Target, a bacterial SCP orthologue domain-containing protein from Actinomycetes: MSDLRADLLAVAEWLRDEATPAPDRKVLAAAVRTSARALAKDAPGKSVEVRVPPFVAVQCISGPRHTRGTPPNVVETDARTWLLLATGLLTFEKAVEETRVMASGSRASEVAQWLPLLPL

Starting design, a 69-residue minibinder: SIREEVESLARRVAREEGEPDAQLREVRELIKRLEEMIKAGGDWVALAHLVELAEETEDRIEAIRRRRQ

Folding the sequences together gives this model.
Amino acid sequence: MSDLRADLLAVAEWLRDEATPAPDRKVLAAAVRTSARALAKDAPGKSVEVRVPPFVAVQCISGPRHTRGTPPNVVETDARTWLLLATGLLTFEKAVEETRVMASGSRASEVAQWLPLLPL
Amino acid sequence: SIREEVESLARRVAREEGEPDAQLREVRELIKRLEEMIKAGGDWVALAHLVELAEETEDRIEAIRRRRQ
Repeated sequence: MSDLRADLLAVAEWLRDEATPAPDRKVLAAAVRTSARALAKDAPGKSVEVRVPPFVAVQCISGPRHTRGTPPNVVETDARTWLLLATGLLTFEKAVEETRVMASGSRASEVAQWLPLLPL
Repeated sequence: SIREEVESLARRVAREEGEPDAQLREVRELIKRLEEMIKAGGDWVALAHLVELAEETEDRIEAIRRRRQ
């Protein structure tokens, strides 16, 4: 049984203070995969792809799929930034302003409507 | 293909077939190859799923080894 709360709490100290030693890879991977899959469950669909290399990519958000001849809707970010978004410690708007999230395609910003997944 | 290699190892480990120390070396090499392929670019989404499967397989091999000690 995956446990979004437990996985996010295991990394919470590090999310609140970057000077804290980073979690080991297994703890980090669990938090990233579980939270990304929680987004896909909350907002099922194939309109937007959220990518958190190298751990996971999910499709989410209902509506028409990518229209031929237009850019796909993609949100890509690193693991720490993703977890900050998932926990509400960073807003999607701020992350884009700070170039911590790459959001491309006309619908990519709709991901923000589903964040945070679990406020810390 | 690397997909077939990962999936074959996962099936053998699920059946507890094979020698765990050799399988640990095998799965760790597969993870390294997958991560290198991801760093090389391209459509990494399928590779990320294979990394996850390989890592889960590694955990199962470790558990088998500990039970047999």

The target site has two parts. Its helices present the positively charged Arg25, Lys26, Arg33 and Arg37, while strands and a loop form a largely nonpolar patch of Pro53, Pro54, Phe55, Val56 and Ala57, with Glu49, Arg51 and Glu76 nearby. The binder meets the positive charges with Glu35 on helix 2 and Glu52, Glu55 and Asp59 on helix 3, and rests Trp44 and Val45 on the patch.

All structures here are predicted, and each effect comes from comparing computed interfaces, not from measurement. Every variant is made from the best design so far, called the incumbent, and judged against it.

## Serine at 52

What does E52S, on helix 3, do? It is predicted to impair binding. The binder's Glu52 lies against target Arg33 and forms a salt bridge with Arg37. Serine probably lacks the reach and charge for this, and the variant cannot be placed reliably.

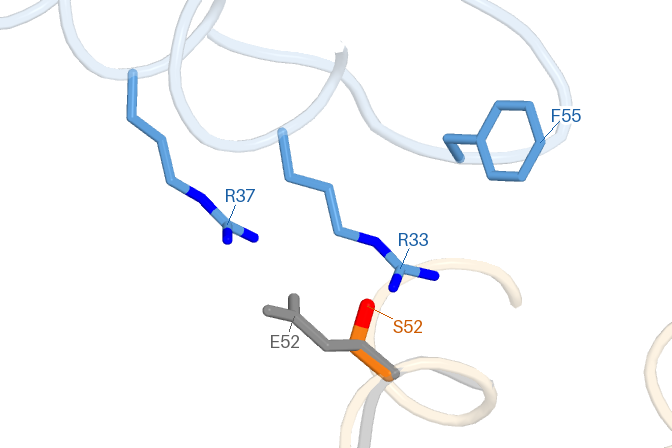
E52S overlaid on the incumbent's pose, with the old side chain gray, the new one orange, and target Arg33, Arg37 and Phe55 blue. Throughout, dashed lines are the polar contacts of just the one model drawn; the description keeps to bonds found in a majority of the models.

## Glutamine at 48

How does A48Q, a turn earlier, fare? Predicted binding weakens. The binder's Ala48 only grazes target Pro54, Phe55 and Val56. Glutamine gives no dependable pose, perhaps because its polar amide suits these nonpolar neighbours poorly.

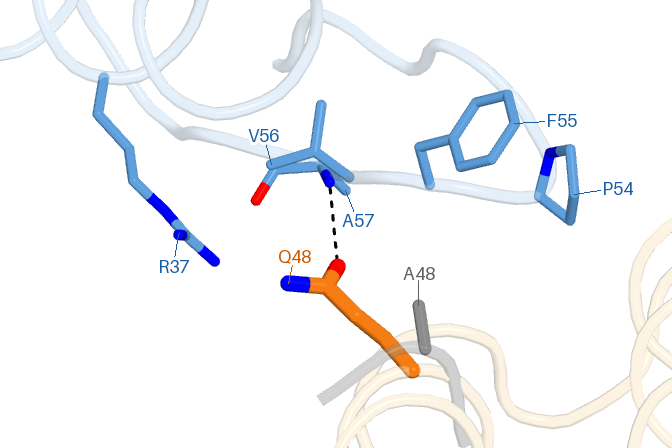
A48Q beside target Arg37, Pro54, Phe55, Val56 and Ala57.

## Arginine at 55

What follows from reversing a charge with E55R? This replacement is predicted to impair binding. The binder's Glu55 pairs with target Arg25 and Arg33, both of which would likely repel another arginine. The new arrangement is uncertain.

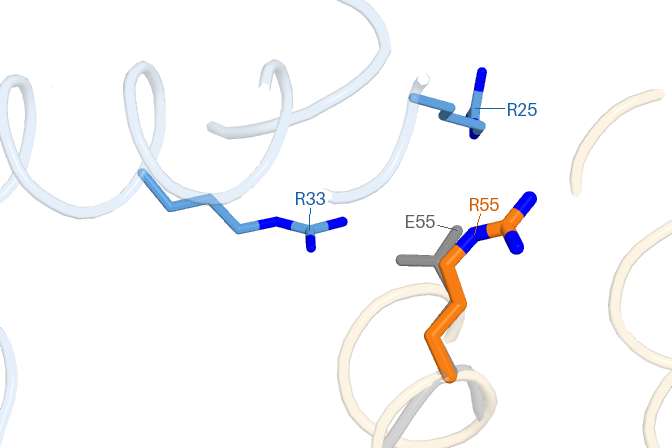
E55R superimposed on the incumbent's pose, with target Arg25 and Arg33.

## Aspartate at 44, lysine at 45

What if W44D and V45K are made together? The pair is predicted to impair binding severely. The binder's Trp44 covers target Arg51, Val52, Pro53, Val56 and Ala57, and its Val45 also meets Ala57. Charged side chains plausibly spoil this packing, but no clear pose emerges and neither replacement can be blamed alone.

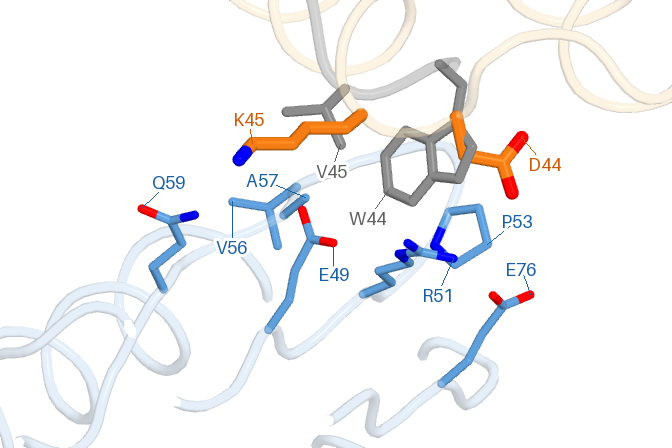
W44D and V45K among target residues including Arg51, Pro53, Val56 and Ala57.

## Tyrosine at 55

Does an aromatic ring, E55Y, suit this position? Modelled binding suffers. Tyrosine has no charge to reproduce glutamate's salt bridges to target Arg25 and Arg33, a likely cause, although its own contacts are unresolved.

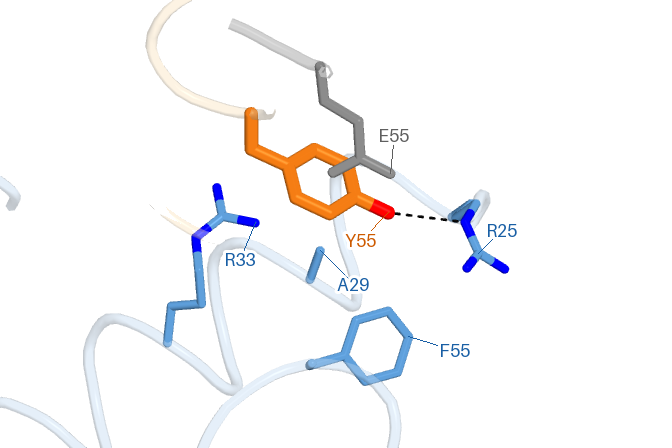
E55Y near target Arg25, Ala29, Arg33 and Phe55.

## Tyrosine at 59

And D59Y, one turn further along? It too is predicted to impair binding. The replacement removes the acid that pairs with target Lys26 and leaves the binder's placement in doubt, suggesting that this salt bridge matters.

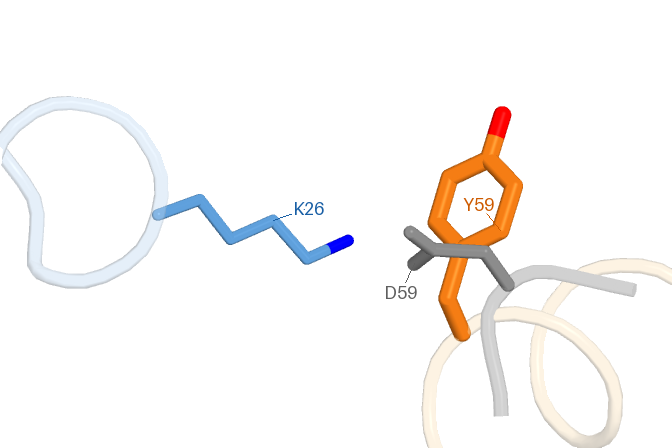
D59Y with target Lys26.

## Leucine at 44, tryptophan at 52

How do W44L and E52W act in combination? Together they are predicted to impair binding. One shrinks the side chain on the target's nonpolar patch, and the other removes the partner of target Arg37. There is no trustworthy pose, and this variant alone cannot separate their effects.

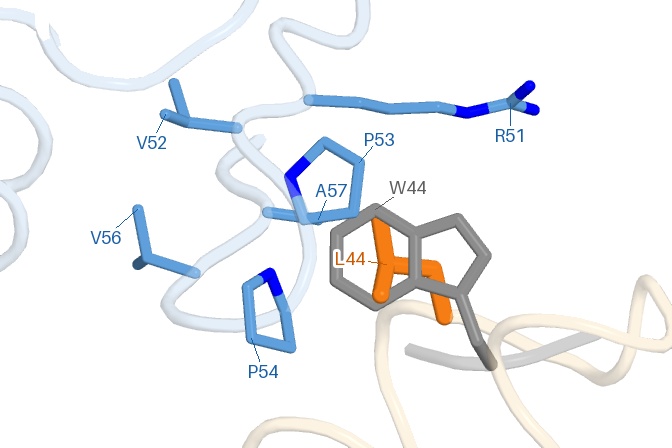
The W44L replacement of this pair, with target Arg51, Pro53, Val56 and Ala57.

## Tryptophan at 48

What comes of a much larger side chain, A48W? The prediction is weaker binding, with no settled pose. Alanine sits just within reach of target Pro54, Phe55 and Val56, so tryptophan may be too bulky for the space.

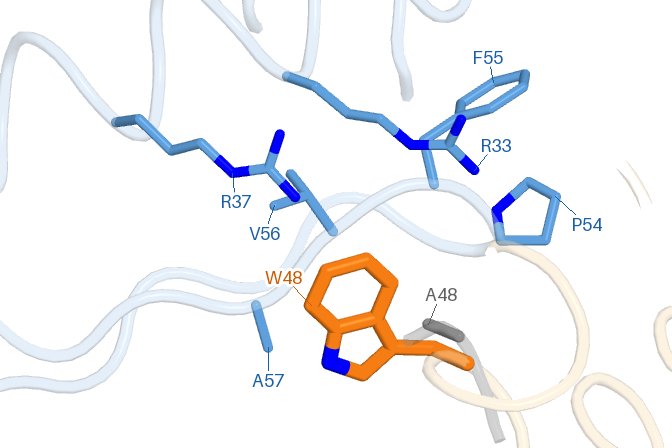
A48W with target Arg33, Arg37 and Pro54 through Ala57.

## Glutamate at 51

Does another acid on helix 3, V51E, make a difference? Predicted binding is essentially unchanged. Valine brushes target Arg33, whereas glutamate forms a salt bridge with target Arg25. That arginine already has the binder's Glu35 and Glu55 as partners, so another may add little. The starting design remains the incumbent.

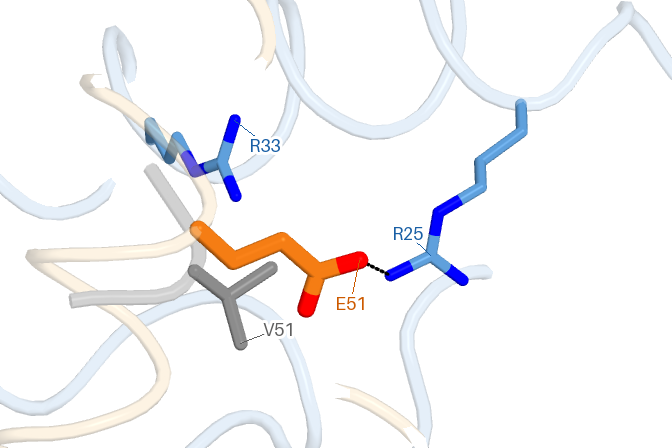
V51E next to target Arg25 and Arg33.

## Leucine at 44

What does W44L do by itself? It is predicted to improve binding, and this variant becomes the incumbent. Leucine keeps tryptophan's contacts with target Arg51, Pro53 and Ala57 but gives up Val52 and Val56. Meanwhile the binder's Glu35 and Ile38 come to rest on target Pro54, and its Ala48 on target Val56.

The smaller side chain may let both helices settle closer. The result also points to E52W as the likely liability in the earlier pair.

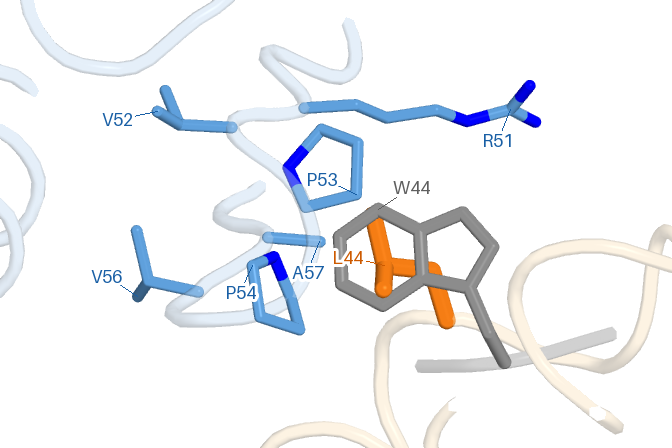
W44L against target Arg51, Val52, Pro53, Pro54, Val56 and Ala57.

## Phenylalanine at 52, asparagine at 55

How does the new incumbent respond to E52F with E55N? Binding is predicted to be greatly impaired. Neither neutral side chain can keep the glutamates' salt bridges to target Arg25, Arg33 and Arg37, and the complex has no reliable arrangement. Lost charge is a plausible cause, though each replacement's share is unknown.

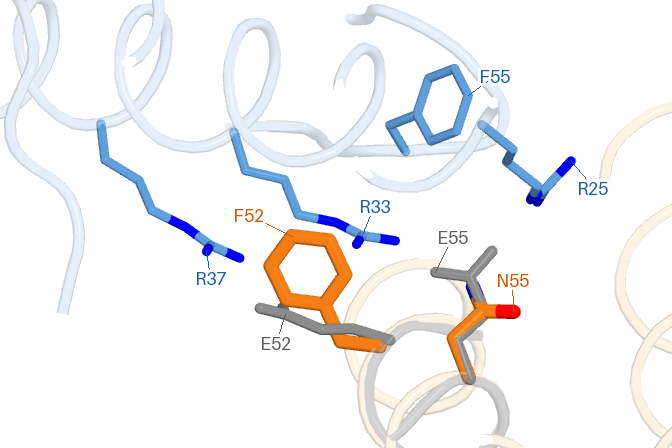
E52F and E55N laid over the incumbent's pose, with target Arg25, Arg33, Arg37 and Phe55.

## Glutamine at 55

What happens when E55Q keeps the shape but removes the charge? It is predicted to impair binding. Salt bridges to target Arg25 and Arg33 give way to a hydrogen bond with Arg33, and new packing of the binder's Asp59 against target Lys26 does not compensate. Such a close substitute suggests that the charge itself counts.

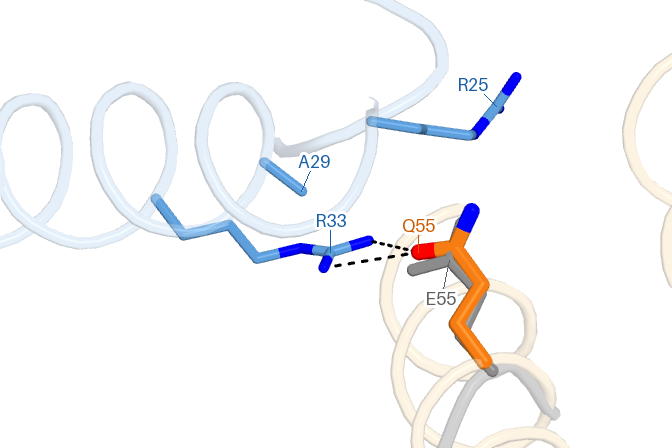
E55Q facing target Arg25, Ala29 and Arg33.

## Arginine at 44

How does a positive charge, L44R, fare? Modelled binding stays about level, so leucine is retained. Arginine still lies against target Arg51, bringing like charges together, and loses leucine's contacts with target Pro53 and Ala57. The contacts do not explain why this is tolerated.

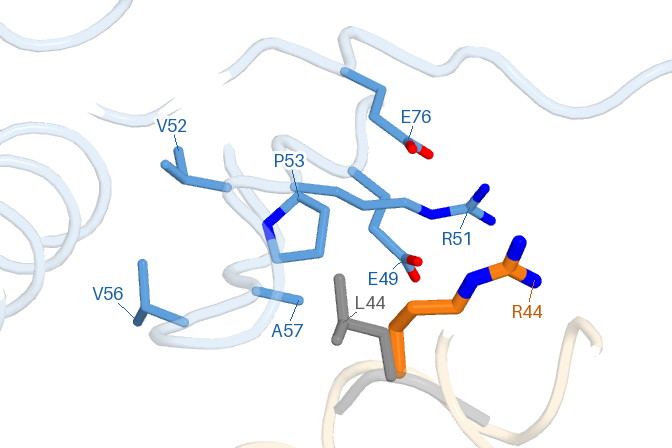
L44R among target residues including Glu49, Arg51, Pro53 and Glu76.

## Isoleucine at 44 and 48

What is the effect of L44I with A48I? The pair is predicted to improve binding, and both are carried forward. The binder's Ile44 holds target Arg51 and Pro53 but releases Ala57. Its Ile48 spans target Pro53, Pro54, Val56 and Ala57, where alanine meets only Val56. Binder Val45 also gains target Arg51, while binder Glu52 stops leaning on target Arg33.

A medium-sized nonpolar residue at 48 may fill space that suits neither glutamine nor tryptophan, but no variant isolates either isoleucine.

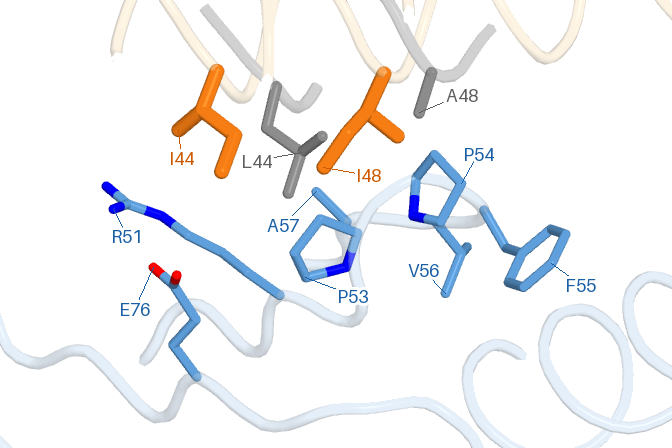
L44I and A48I with target Arg51, Pro53 through Ala57, and Glu76.

## Arginine at 55, on the isoleucine variant

Does E55R behave differently with the isoleucines in place? Here it is predicted to impair binding sharply. Glutamate still bridges target Arg25 and Arg33 in the incumbent, and arginine again leaves the pose undetermined. The added packing apparently cannot offset a reversed charge.

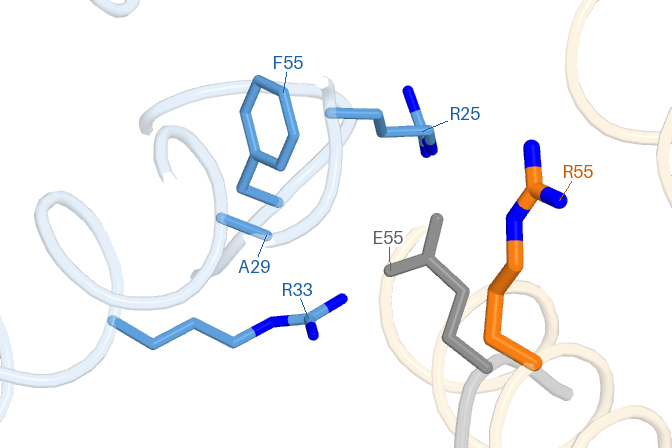
E55R alongside target Arg25, Ala29, Arg33 and Phe55.

## Aspartate at 55

What about a shorter acid, E55D? A large improvement in binding is predicted, making this variant the incumbent. Aspartate keeps the salt bridges to target Arg25 and Arg33 and also sits snugly against Arg33. With one fewer methylene group, it may allow a closer fit and lose less flexibility on pairing.

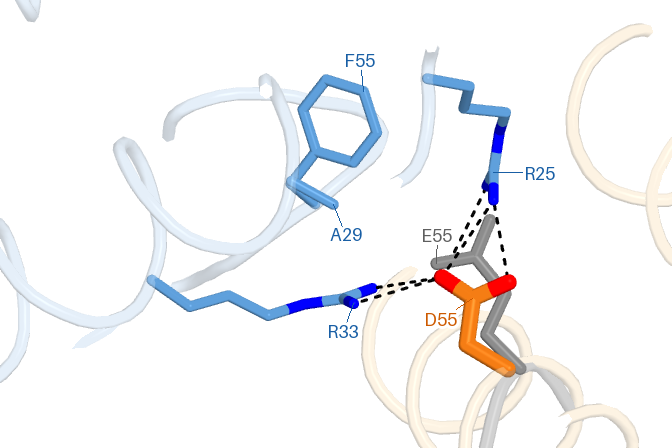
E55D with target Arg25, Ala29, Arg33 and Phe55.

## Tyrosine at 35

How does E35Y, on helix 2, compare? It is predicted to impair binding. Tyrosine touches target Arg25 and Pro54 but loses glutamate's salt bridge to Arg25. Elsewhere, binder Glu58 gains a bridge to that arginine and binder Glu62 loses one to target Lys26. Ring packing seems a poor exchange for the original charge pairs.

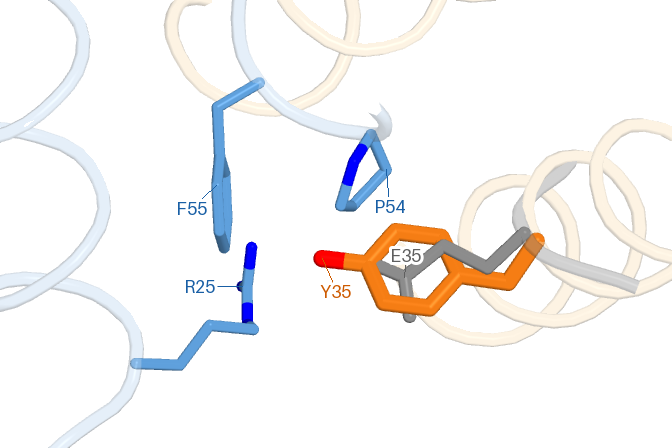
E35Y beside target Arg25, Pro54 and Phe55.

## Asparagine at 23

Does Q23N, earlier on helix 2, change anything? Predicted binding is much the same, and the incumbent stands. Neither side chain makes lasting contact with the target, which probably accounts for the result.

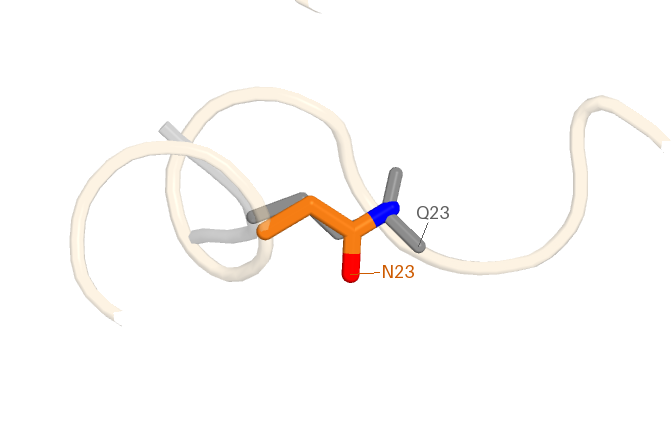
Q23N, with no target residue near enough to draw.

## The best design and what the target favors

The best design differs from the start by W44I, A48I and E55D. Its interface is modelled with confidence, and it is predicted to bind far better than the starting design.

Its sequence: SIREEVESLARRVAREEGEPDAQLREVRELIKRLEEMIKAGGDIVALIHLVELADETEDRIEAIRRRRQ

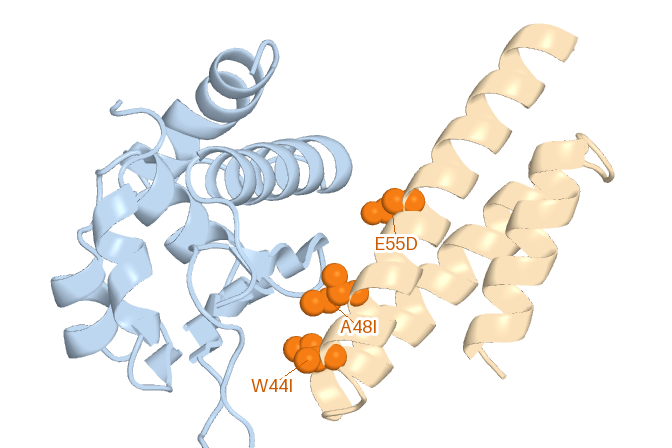
The final complex, with the target pale blue, the binder pale orange, and the changed side chains Ile44, Ile48 and Asp55 as orange spheres.

The predictions favor acids opposite the target's basic helices. Binder position 55 pairs with target Arg25 and Arg33 and does best with aspartate among the residues tried. Around it, binder Glu35 pairs with target Arg25, binder Glu52 with target Arg37, and binder Glu58, Asp59 and Glu62 with target Lys26. Avoid removing the charge at 35, 52, 55 or 59, or reversing it at 55. An extra acid at 51 brings no evident gain.

Over the target's patch from Pro53 to Ala57, the predictions favor medium-sized aliphatic side chains: the binder's Ile44 and Ile48 together, supported by Ile38 and Val45. Position 44 also tolerates arginine. Avoid tryptophan at 44 or 48, glutamine at 48, and the combination of aspartate at 44 with lysine at 45.